Designing a minibinder for a plant chromo domain-containing protein

The binder covers a mixed surface on its target, a chromo domain-containing protein from flowering plants (Mesangiospermae). Greasy patches on helices and strands lie beside loops bearing charged side chains. All structures and binding effects here are predictions from computer models, not measurements.

Target sequence: MRPKRSNQEYQVGDLVFLKVSPMKGVVRFGRRGKLAPRYIGPFEILERIGVVAYRLALPQDLAQVHDVFHISMLKKCIRDPTRVIPQVPVEVQEDMSYEERPVAILDREDKQLRNRTIPFIKVKWSNHTEREATWEREEDMRQRYPELFV

Starting binder, 94 residues in four helices: NKIEKRIRIIERFIKILRKAKENPKDFQAIALISAIQEFKLGKIKKSLNPDDPLEKEIIDLIKRMTQEYKDGKFSIATALVYLEEILEILKEAQ

Predicted structure:
């Protein structure tokens, strides 16, 4: 039998990071497009729910939906008052002065629902690759970026 | 009851996603939303009866959302369209 991950017990008040996989298209700005799991947080441990599950302090709207996570999704955040918080990690800030704008329509697809068909377009954004293109509702794009439609 | 609980969950995600669309650079919030949504929609899908025509439609919509995620087609805009449809069907089943 394989043992569980090391140090499997957190205490109330501990800070943890939560493992997440961002949706494509949601992280199209400010970062290079990757699908690797990421850690977000920190979040406070509020209580232990079971042997391997803990309740986290989340924003209220989300906590009302789900706030219990398996320990495999958690990573301890070290609280050490002697640590100077390092400078903000060097991050790409070169695009902060520009609003990302659509530069091309790469594809079209109508989404068929029960009683309606909703046109979607695949949009290439300035300063982003075609792999980072996102599917957007055509109506929204026509309203905000009419120049894209000639 | 179960239908009302599912309606409340879907309505909350729609509200949260509409707010997230207004602030697309809050990547931590968006990542948290997507993780919780994936988990909760999976639970809803498993609890639905595929022999009930309305519930089958919801199952199929959730499957389409999952497939689009795998295909790199998922976005806030597509999520809202599917969630609004799921909500409509849930209210019909009420």
């Amino acid at each position: 039998m394989r043992p569980k991950r090391s140090n499997q017990e957190y205490q109330v008040g501990d800070l943890v990071f939560l493992k997440v996989s961002p949706m494509k298209g949601v992280v199209r700005f400010g970062r290079r497009g990757k699908l690797a799991p990421r850690y977000i947080g920190p979040f406070e441990i509020l209580e232990r729910i079971g042997v391997v599950a803990y309740r986290l302090a989340l924003p209220q709207d989300l906590a009302q939906v789900h706030d219990v996570f398996h320990i495999s999704m958690l990573k301890k955040c070290i609280r050490d008052p002697t640590r100077v918080i390092p400078q903000v990690p060097v991050e790409v800030q070169e695009d902060m002065s520009y609003e990302e704008r659509p530069v091309a329509i790469l594809d079209r697809e109508d989404k068929q629902l029960r009683n309606r068909t909703i046109p979607f377009i695949k949009v290439k954004w300035s300063n982003h690759t075609e792999r980072e293109a996102t599917w957007e509702r055509e109506e929204d794009m026509r309203q905000r970026y009419p120049e894209l439609f000639v | 009851n179960k239908i009302e609980k599912r309606i409340r969950i879907i309505e909350r995600f729609i509200k949260i996603l509409r707010k997230a669309k207004e602030n697309p650079k809050d990547f931590q919030a968006i990542a948290l939303i997507s993780a919780i949504q994936e988990f909760k929609l999976g639970k809803i899908k498993k609890s639905l009866n595929p022999d009930d025509p309305l519930e089958k439609e919801i199952i199929d919509l959730i499957k389409r959302m999952t497939q689009e995620y795998k295909d790199g087609k998922f976005s806030i805009a597509t999520a809202l369209v599917y969630l609004e449809e799921i909500l409509e069907i849930l209210k019909e089943a009420q």

Each trial edits the parent sequence, meaning the best binder so far.

Binder Ile36, in helix 2, rests against target Leu62 and Phe69. Would you expect Ile36Val to destabilise the complex? No, predicted stability stays about the same, and the parent sequence stands. Valine loses Phe69 but keeps Leu62, which apparently suffices.

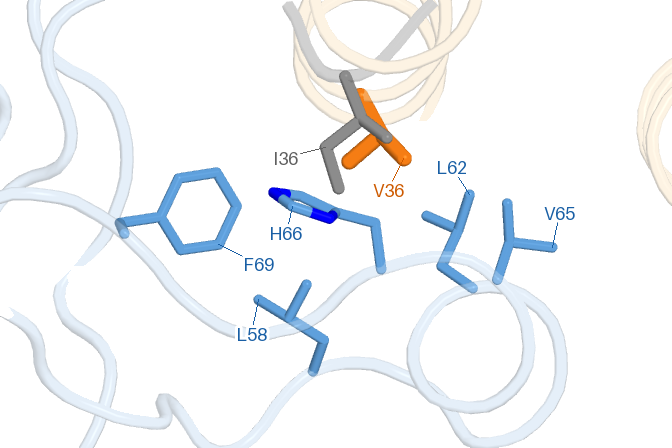
Ile36Val near target Leu62 and Phe69, with the old side chain gray, the new one orange and target residues blue. Throughout, dashed lines are the polar contacts of just the one model drawn; some don't hold up in repeat predictions, and the text doesn't count them.

Binder Lys73 pairs with target Glu109 and touches Trp135, Ala77 grazes Phe120, and Tyr82 lies against Lys111 and Leu113. Does Ile36Val/Lys73Glu/Ala77Tyr/Tyr82Leu reduce affinity? Yes, predicted affinity falls sharply. Glu73 switches to target Lys24 and Tyr77 hydrogen-bonds to Arg144, but Leu82 scarcely reaches Leu113. Since Ile36Val alone was tolerated, suspicion falls on the other edits.

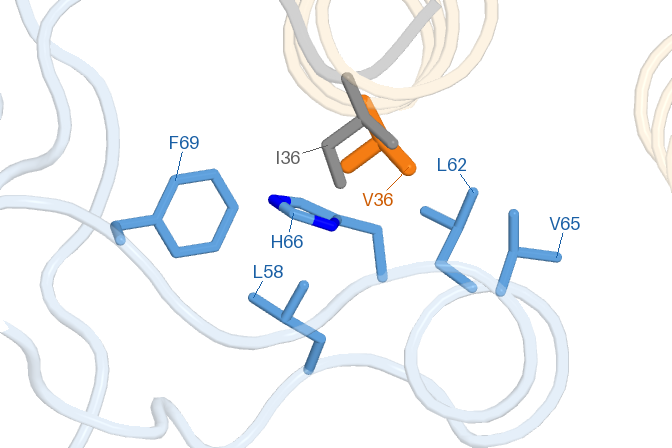
Ile36Val beside target Leu62, Val65 and Phe69.

Binder Arg12 hydrogen-bonds to target Gln64 and touches Val65, Ala35 skims Val20, and Lys21 and Glu68 form salt bridges with Asp140 and Lys111. Is binding worse or better with Arg12Gln/Lys21Glu/Ala35Pro/Glu68Lys? Far worse, in the prediction. The binder shifts, both bridges vanish, and Lys68 faces the like charge of target Lys111. Proline gains contacts but may distort helix 2.

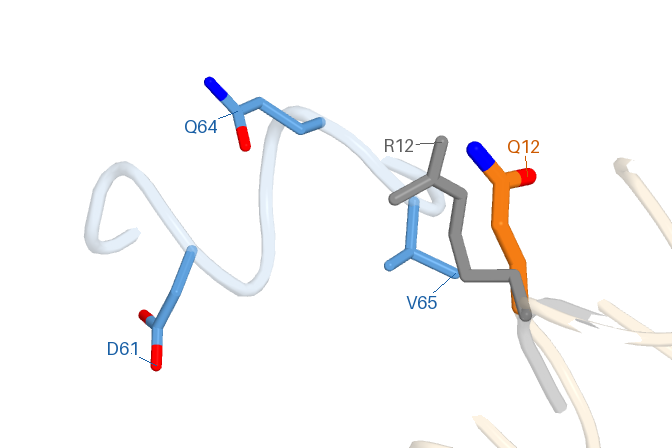
Arg12Gln near target Asp61, Gln64 and Val65.

Binder Ser34 touches target Met23, Ala77 grazes Phe120, and Glu88 has no steady partner. Would you expect Ser34Ile/Ala77Ile/Glu88Thr to destabilise the complex? Yes, it is likely destabilised. Ile77 reaches target Phe120, but the binder moves and Ile34 loses Met23. The added bulk may fit poorly.

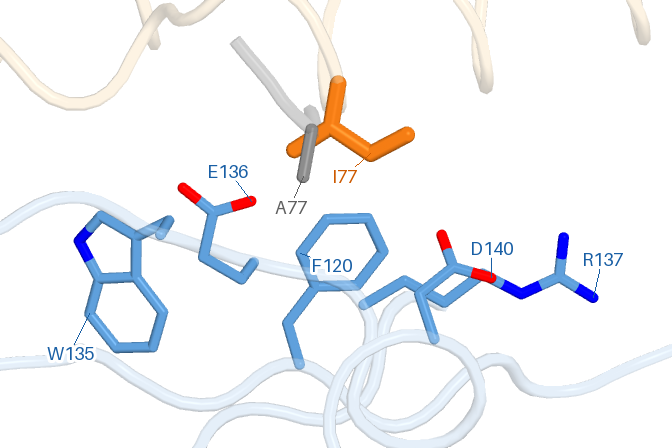
Ala77Ile beside target Phe120 and Trp135.

Binder Glu85, in helix 4, touches target Leu113, hydrogen-bonds to the Arg114 backbone and pairs with Arg116. Does Glu85Val reduce affinity? Yes, predicted affinity drops steeply, and the binder can no longer be placed reliably. Valine offers neither charge nor a side-chain hydrogen bond, suggesting that glutamate anchors this positive loop.

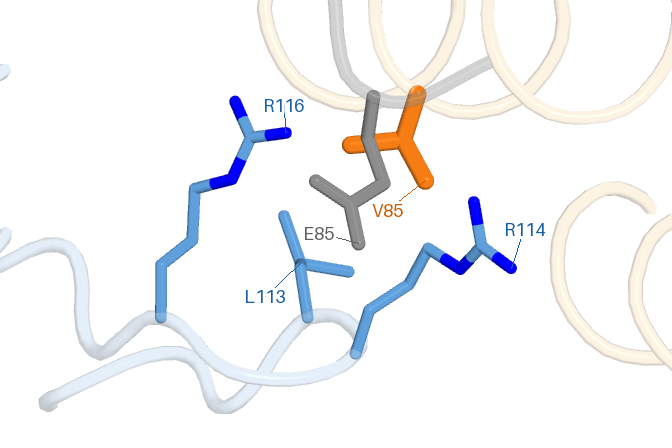
Glu85Val near target Leu113, Arg114 and Arg116.

Binder Arg12 contacts target Gln64 and Val65, Glu68 and Glu92 pair with Lys111 and Arg114, and Glu84 brushes Arg116. Is binding worse or better with Arg12Leu/Glu68Val/Glu84Ile/Glu92Leu? Predicted binding is much worse, with no trustworthy arrangement emerging. Stripping acids from opposite a positive surface is a plausible cause.

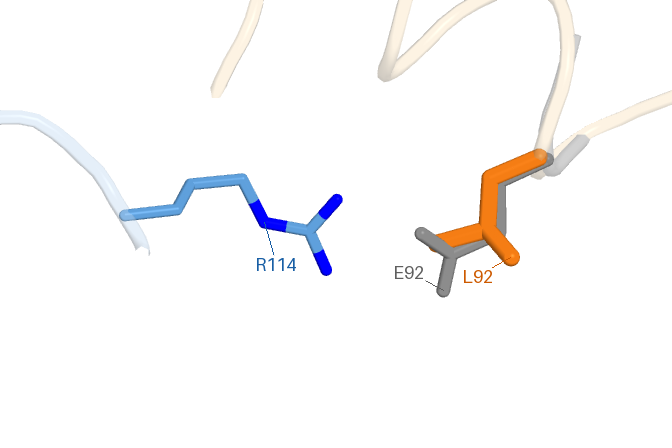
Glu92Leu near target Arg114, with the variant overlaid on the earlier design's pose.

Binder Arg12, in helix 1, still meets target Gln64 and Val65. Would you expect Arg12Ile to destabilise the complex? No, it is likely stabilised, and this becomes the parent sequence. Isoleucine gives up the hydrogen bond but stays on Val65, whose greasy surface may favor a compact, branched neighbor.

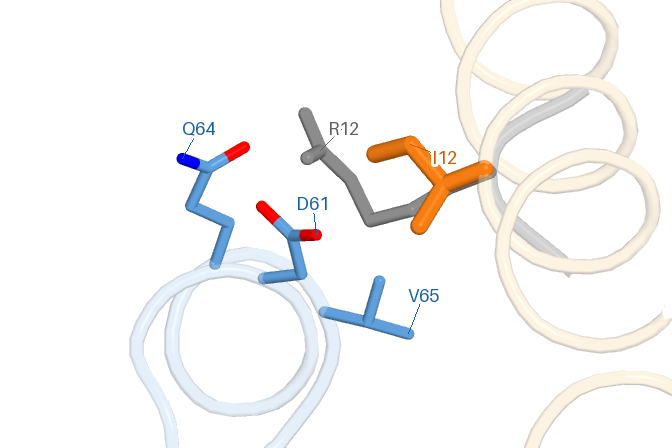
Arg12Ile beside target Asp61, Gln64 and Val65.

Binder Ile30 touches target Val26, Ser34 and Tyr69 touch Met23, and Tyr69 also hydrogen-bonds to the Pro22 backbone. Does Ile30Leu/Ser34Phe/Tyr69Arg reduce affinity? No, predicted affinity rises, and all three edits carry forward. Leu30 and Arg69 make only glancing contact, while Phe34 spans target Met23 and Val26. Its ring may cover that oily loop well, though no trial separates the edits.

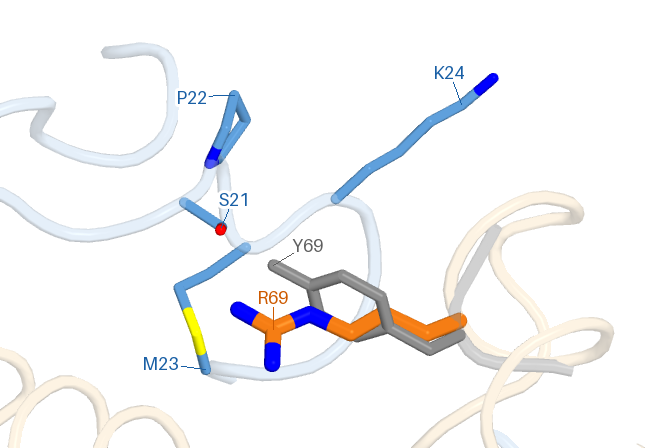
Tyr69Arg near target Pro22, Met23 and Lys24.

Binder Leu32 nestles among target Ile40, Phe43, Leu58, Pro59 and Leu62, Glu85 grips the Arg114 loop, and Glu88 brushes Arg116. Is binding worse or better with Leu32His/Glu85Arg/Glu88His? Far worse, as modelled, and the binder's placement becomes uncertain. Polar histidine probably suits the greasy pocket poorly, and Arg85 would face positive charges.

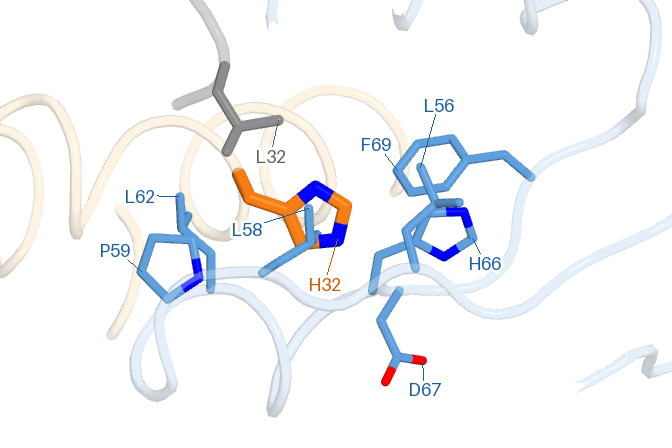
Leu32His near target Leu58, Pro59 and Leu62, with the variant overlaid on the earlier design's pose.

Binder Lys25 skims target Glu94, Asp26 has no steady partner, Ile33 touches Leu62, and Lys73 meets Glu109 and Trp135. Would you expect Lys25Gln/Asp26Thr/Ile33Asp/Lys73Ile to destabilise the complex? Yes, it is likely much less stable. Asp33 abandons target Leu62, and Ile73 keeps Trp135 but loses the salt bridge. Either loss could matter.

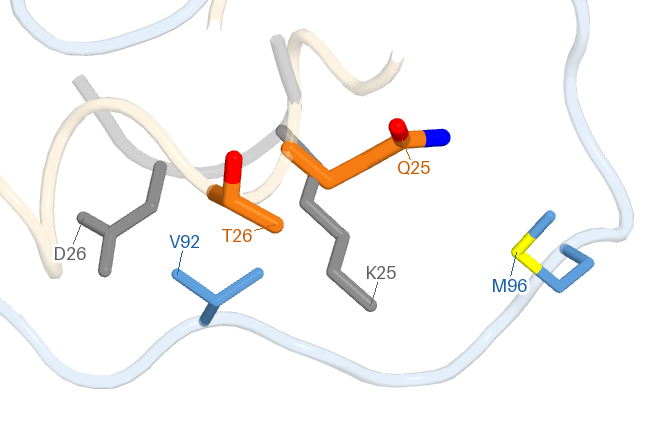
Lys25Gln/Asp26Thr near target Val92 and Met96, with the old binder overlaid on the new pose.

Binder Lys40 lies against target Val65 and His66. Does Lys40Ser reduce affinity? No, predicted affinity hardly changes, and the parent sequence stays. Serine only brushes those residues, so the long side chain seems dispensable.

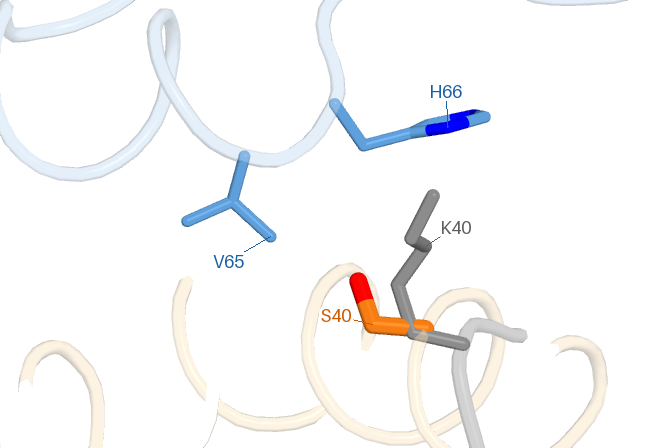
Lys40Ser beside target Val65 and His66.

Binder Ala31 and Phe34 touch target Met23, Phe34 also covers Val26, Ser75 hydrogen-bonds to the Trp135 backbone, and Ala77 meets Phe120. Is binding worse or better with Ala31Val/Phe34Ile/Ser75Met/Ala77Trp? Worse, by prediction. Val31 and Met75 find new partners, but Ile34 loses Val26, Trp77 leaves Phe120, and the hydrogen bond disappears. Those losses probably outweigh the gains.

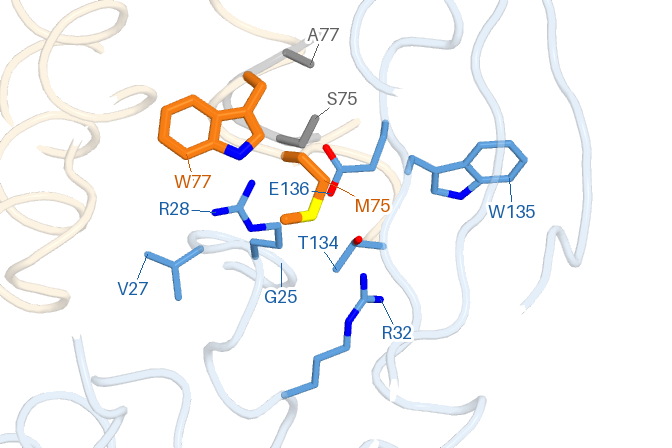
Ser75Met/Ala77Trp near target Val27, Arg28, Thr134 and Trp135.

Binder Ile12 and Phe13 touch target Val65, Lys25 skims Glu94, and Glu57 pairs with Arg114. Would you expect Ile12Phe/Phe13Trp/Lys25His/Glu57Asp to destabilise the complex? Yes, it is likely destabilised. Phe12 moves to target Asp61 and Leu62, Trp13 has no steady contact, and Asp57 loses the bridge. The larger rings may fit badly, and aspartate may be too short.

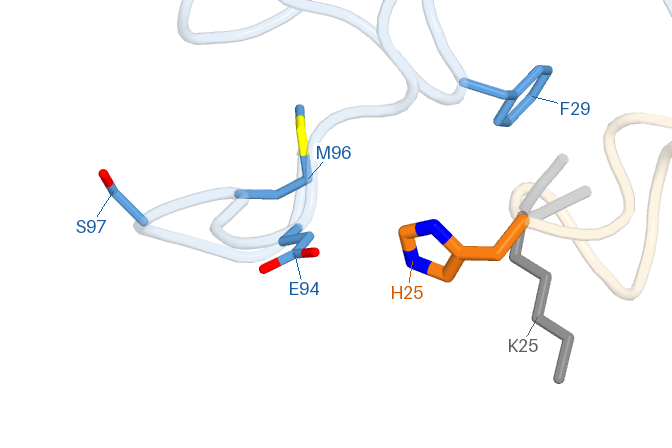
Lys25His near target Phe29, Glu94 and Met96.

Binder Phe39, in helix 2, leans on target His66. Does Phe39Leu reduce affinity? No, predicted affinity is essentially level, so the parent sequence remains. Leucine touches target Phe69 and Met73 instead, apparently an even trade.

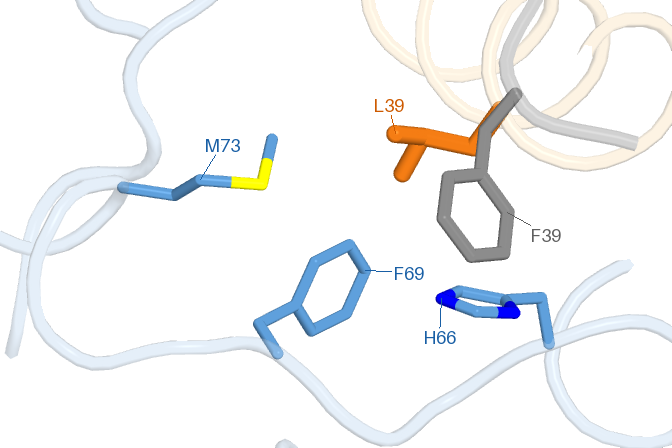
Phe39Leu among target His66, Phe69 and Met73.

Binder Phe13 touches target Val65, Phe27 meets Val27 and Pro37, Phe39 leans on His66, and Lys40 lies against Val65 and His66. Is binding worse or better with Phe13Leu/Phe27Tyr/Phe39Leu/Lys40Ala? Better, in the prediction, and all four edits are kept. Leu13 retains target Val65, Tyr27 retains Val27, and Leu39 reaches His66, Phe69 and Met73, while Ala40 makes little contact. Smaller side chains may let the helices settle together, although Phe39Leu alone brought no gain.

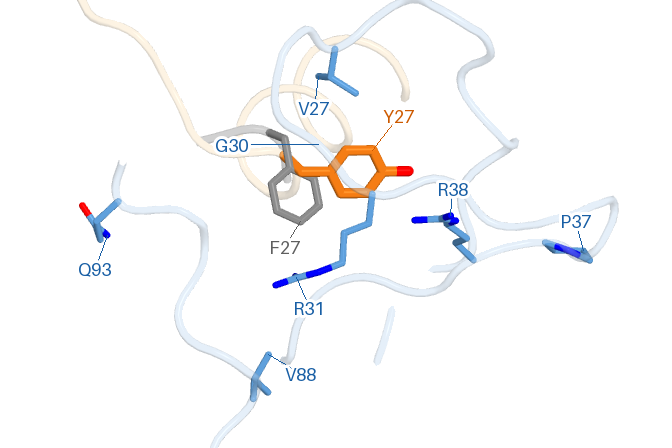
Phe27Tyr near target Val27, Gly30 and Pro37.

This design is the best overall, with a confidently modelled interface and far better predicted binding than the start. It carries Arg12Ile/Phe13Leu/Phe27Tyr/Ile30Leu/Ser34Phe/Phe39Leu/Lys40Ala/Tyr69Arg.

Final binder: NKIEKRIRIIEILIKILRKAKENPKDYQALALIFAIQELALGKIKKSLNPDDPLEKEIIDLIKRMTQERKDGKFSIATALVYLEEILEILKEAQ

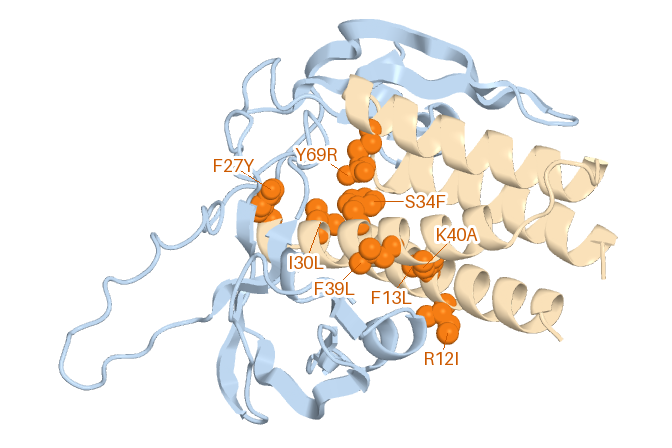
The final complex, with the target pale blue, the binder pale orange and side chains that differ from the start as orange spheres.

The predictions favor moderately sized hydrophobic side chains at binder positions 12, 13, 32, 33 and 36, covering the target patch around Leu62 and Val65, and a phenylalanine at 34 over target Met23 and Val26. Binder position 39 accepts leucine or phenylalanine, and 40 can be small.

Across the target's positive stretch from Lys111 to Arg116, they favor binder glutamates at 57, 68, 92 and especially 85, the only one tested alone. Binder Lys73 complements target Glu109, while Ser75 and Tyr82 supply a hydrogen bond and packing nearby. On the weaker evidence of combined edits, the predictions argue against reversing these charges, putting polar groups at binder 32 or 33, introducing proline into helix 2, or enlarging Ala77.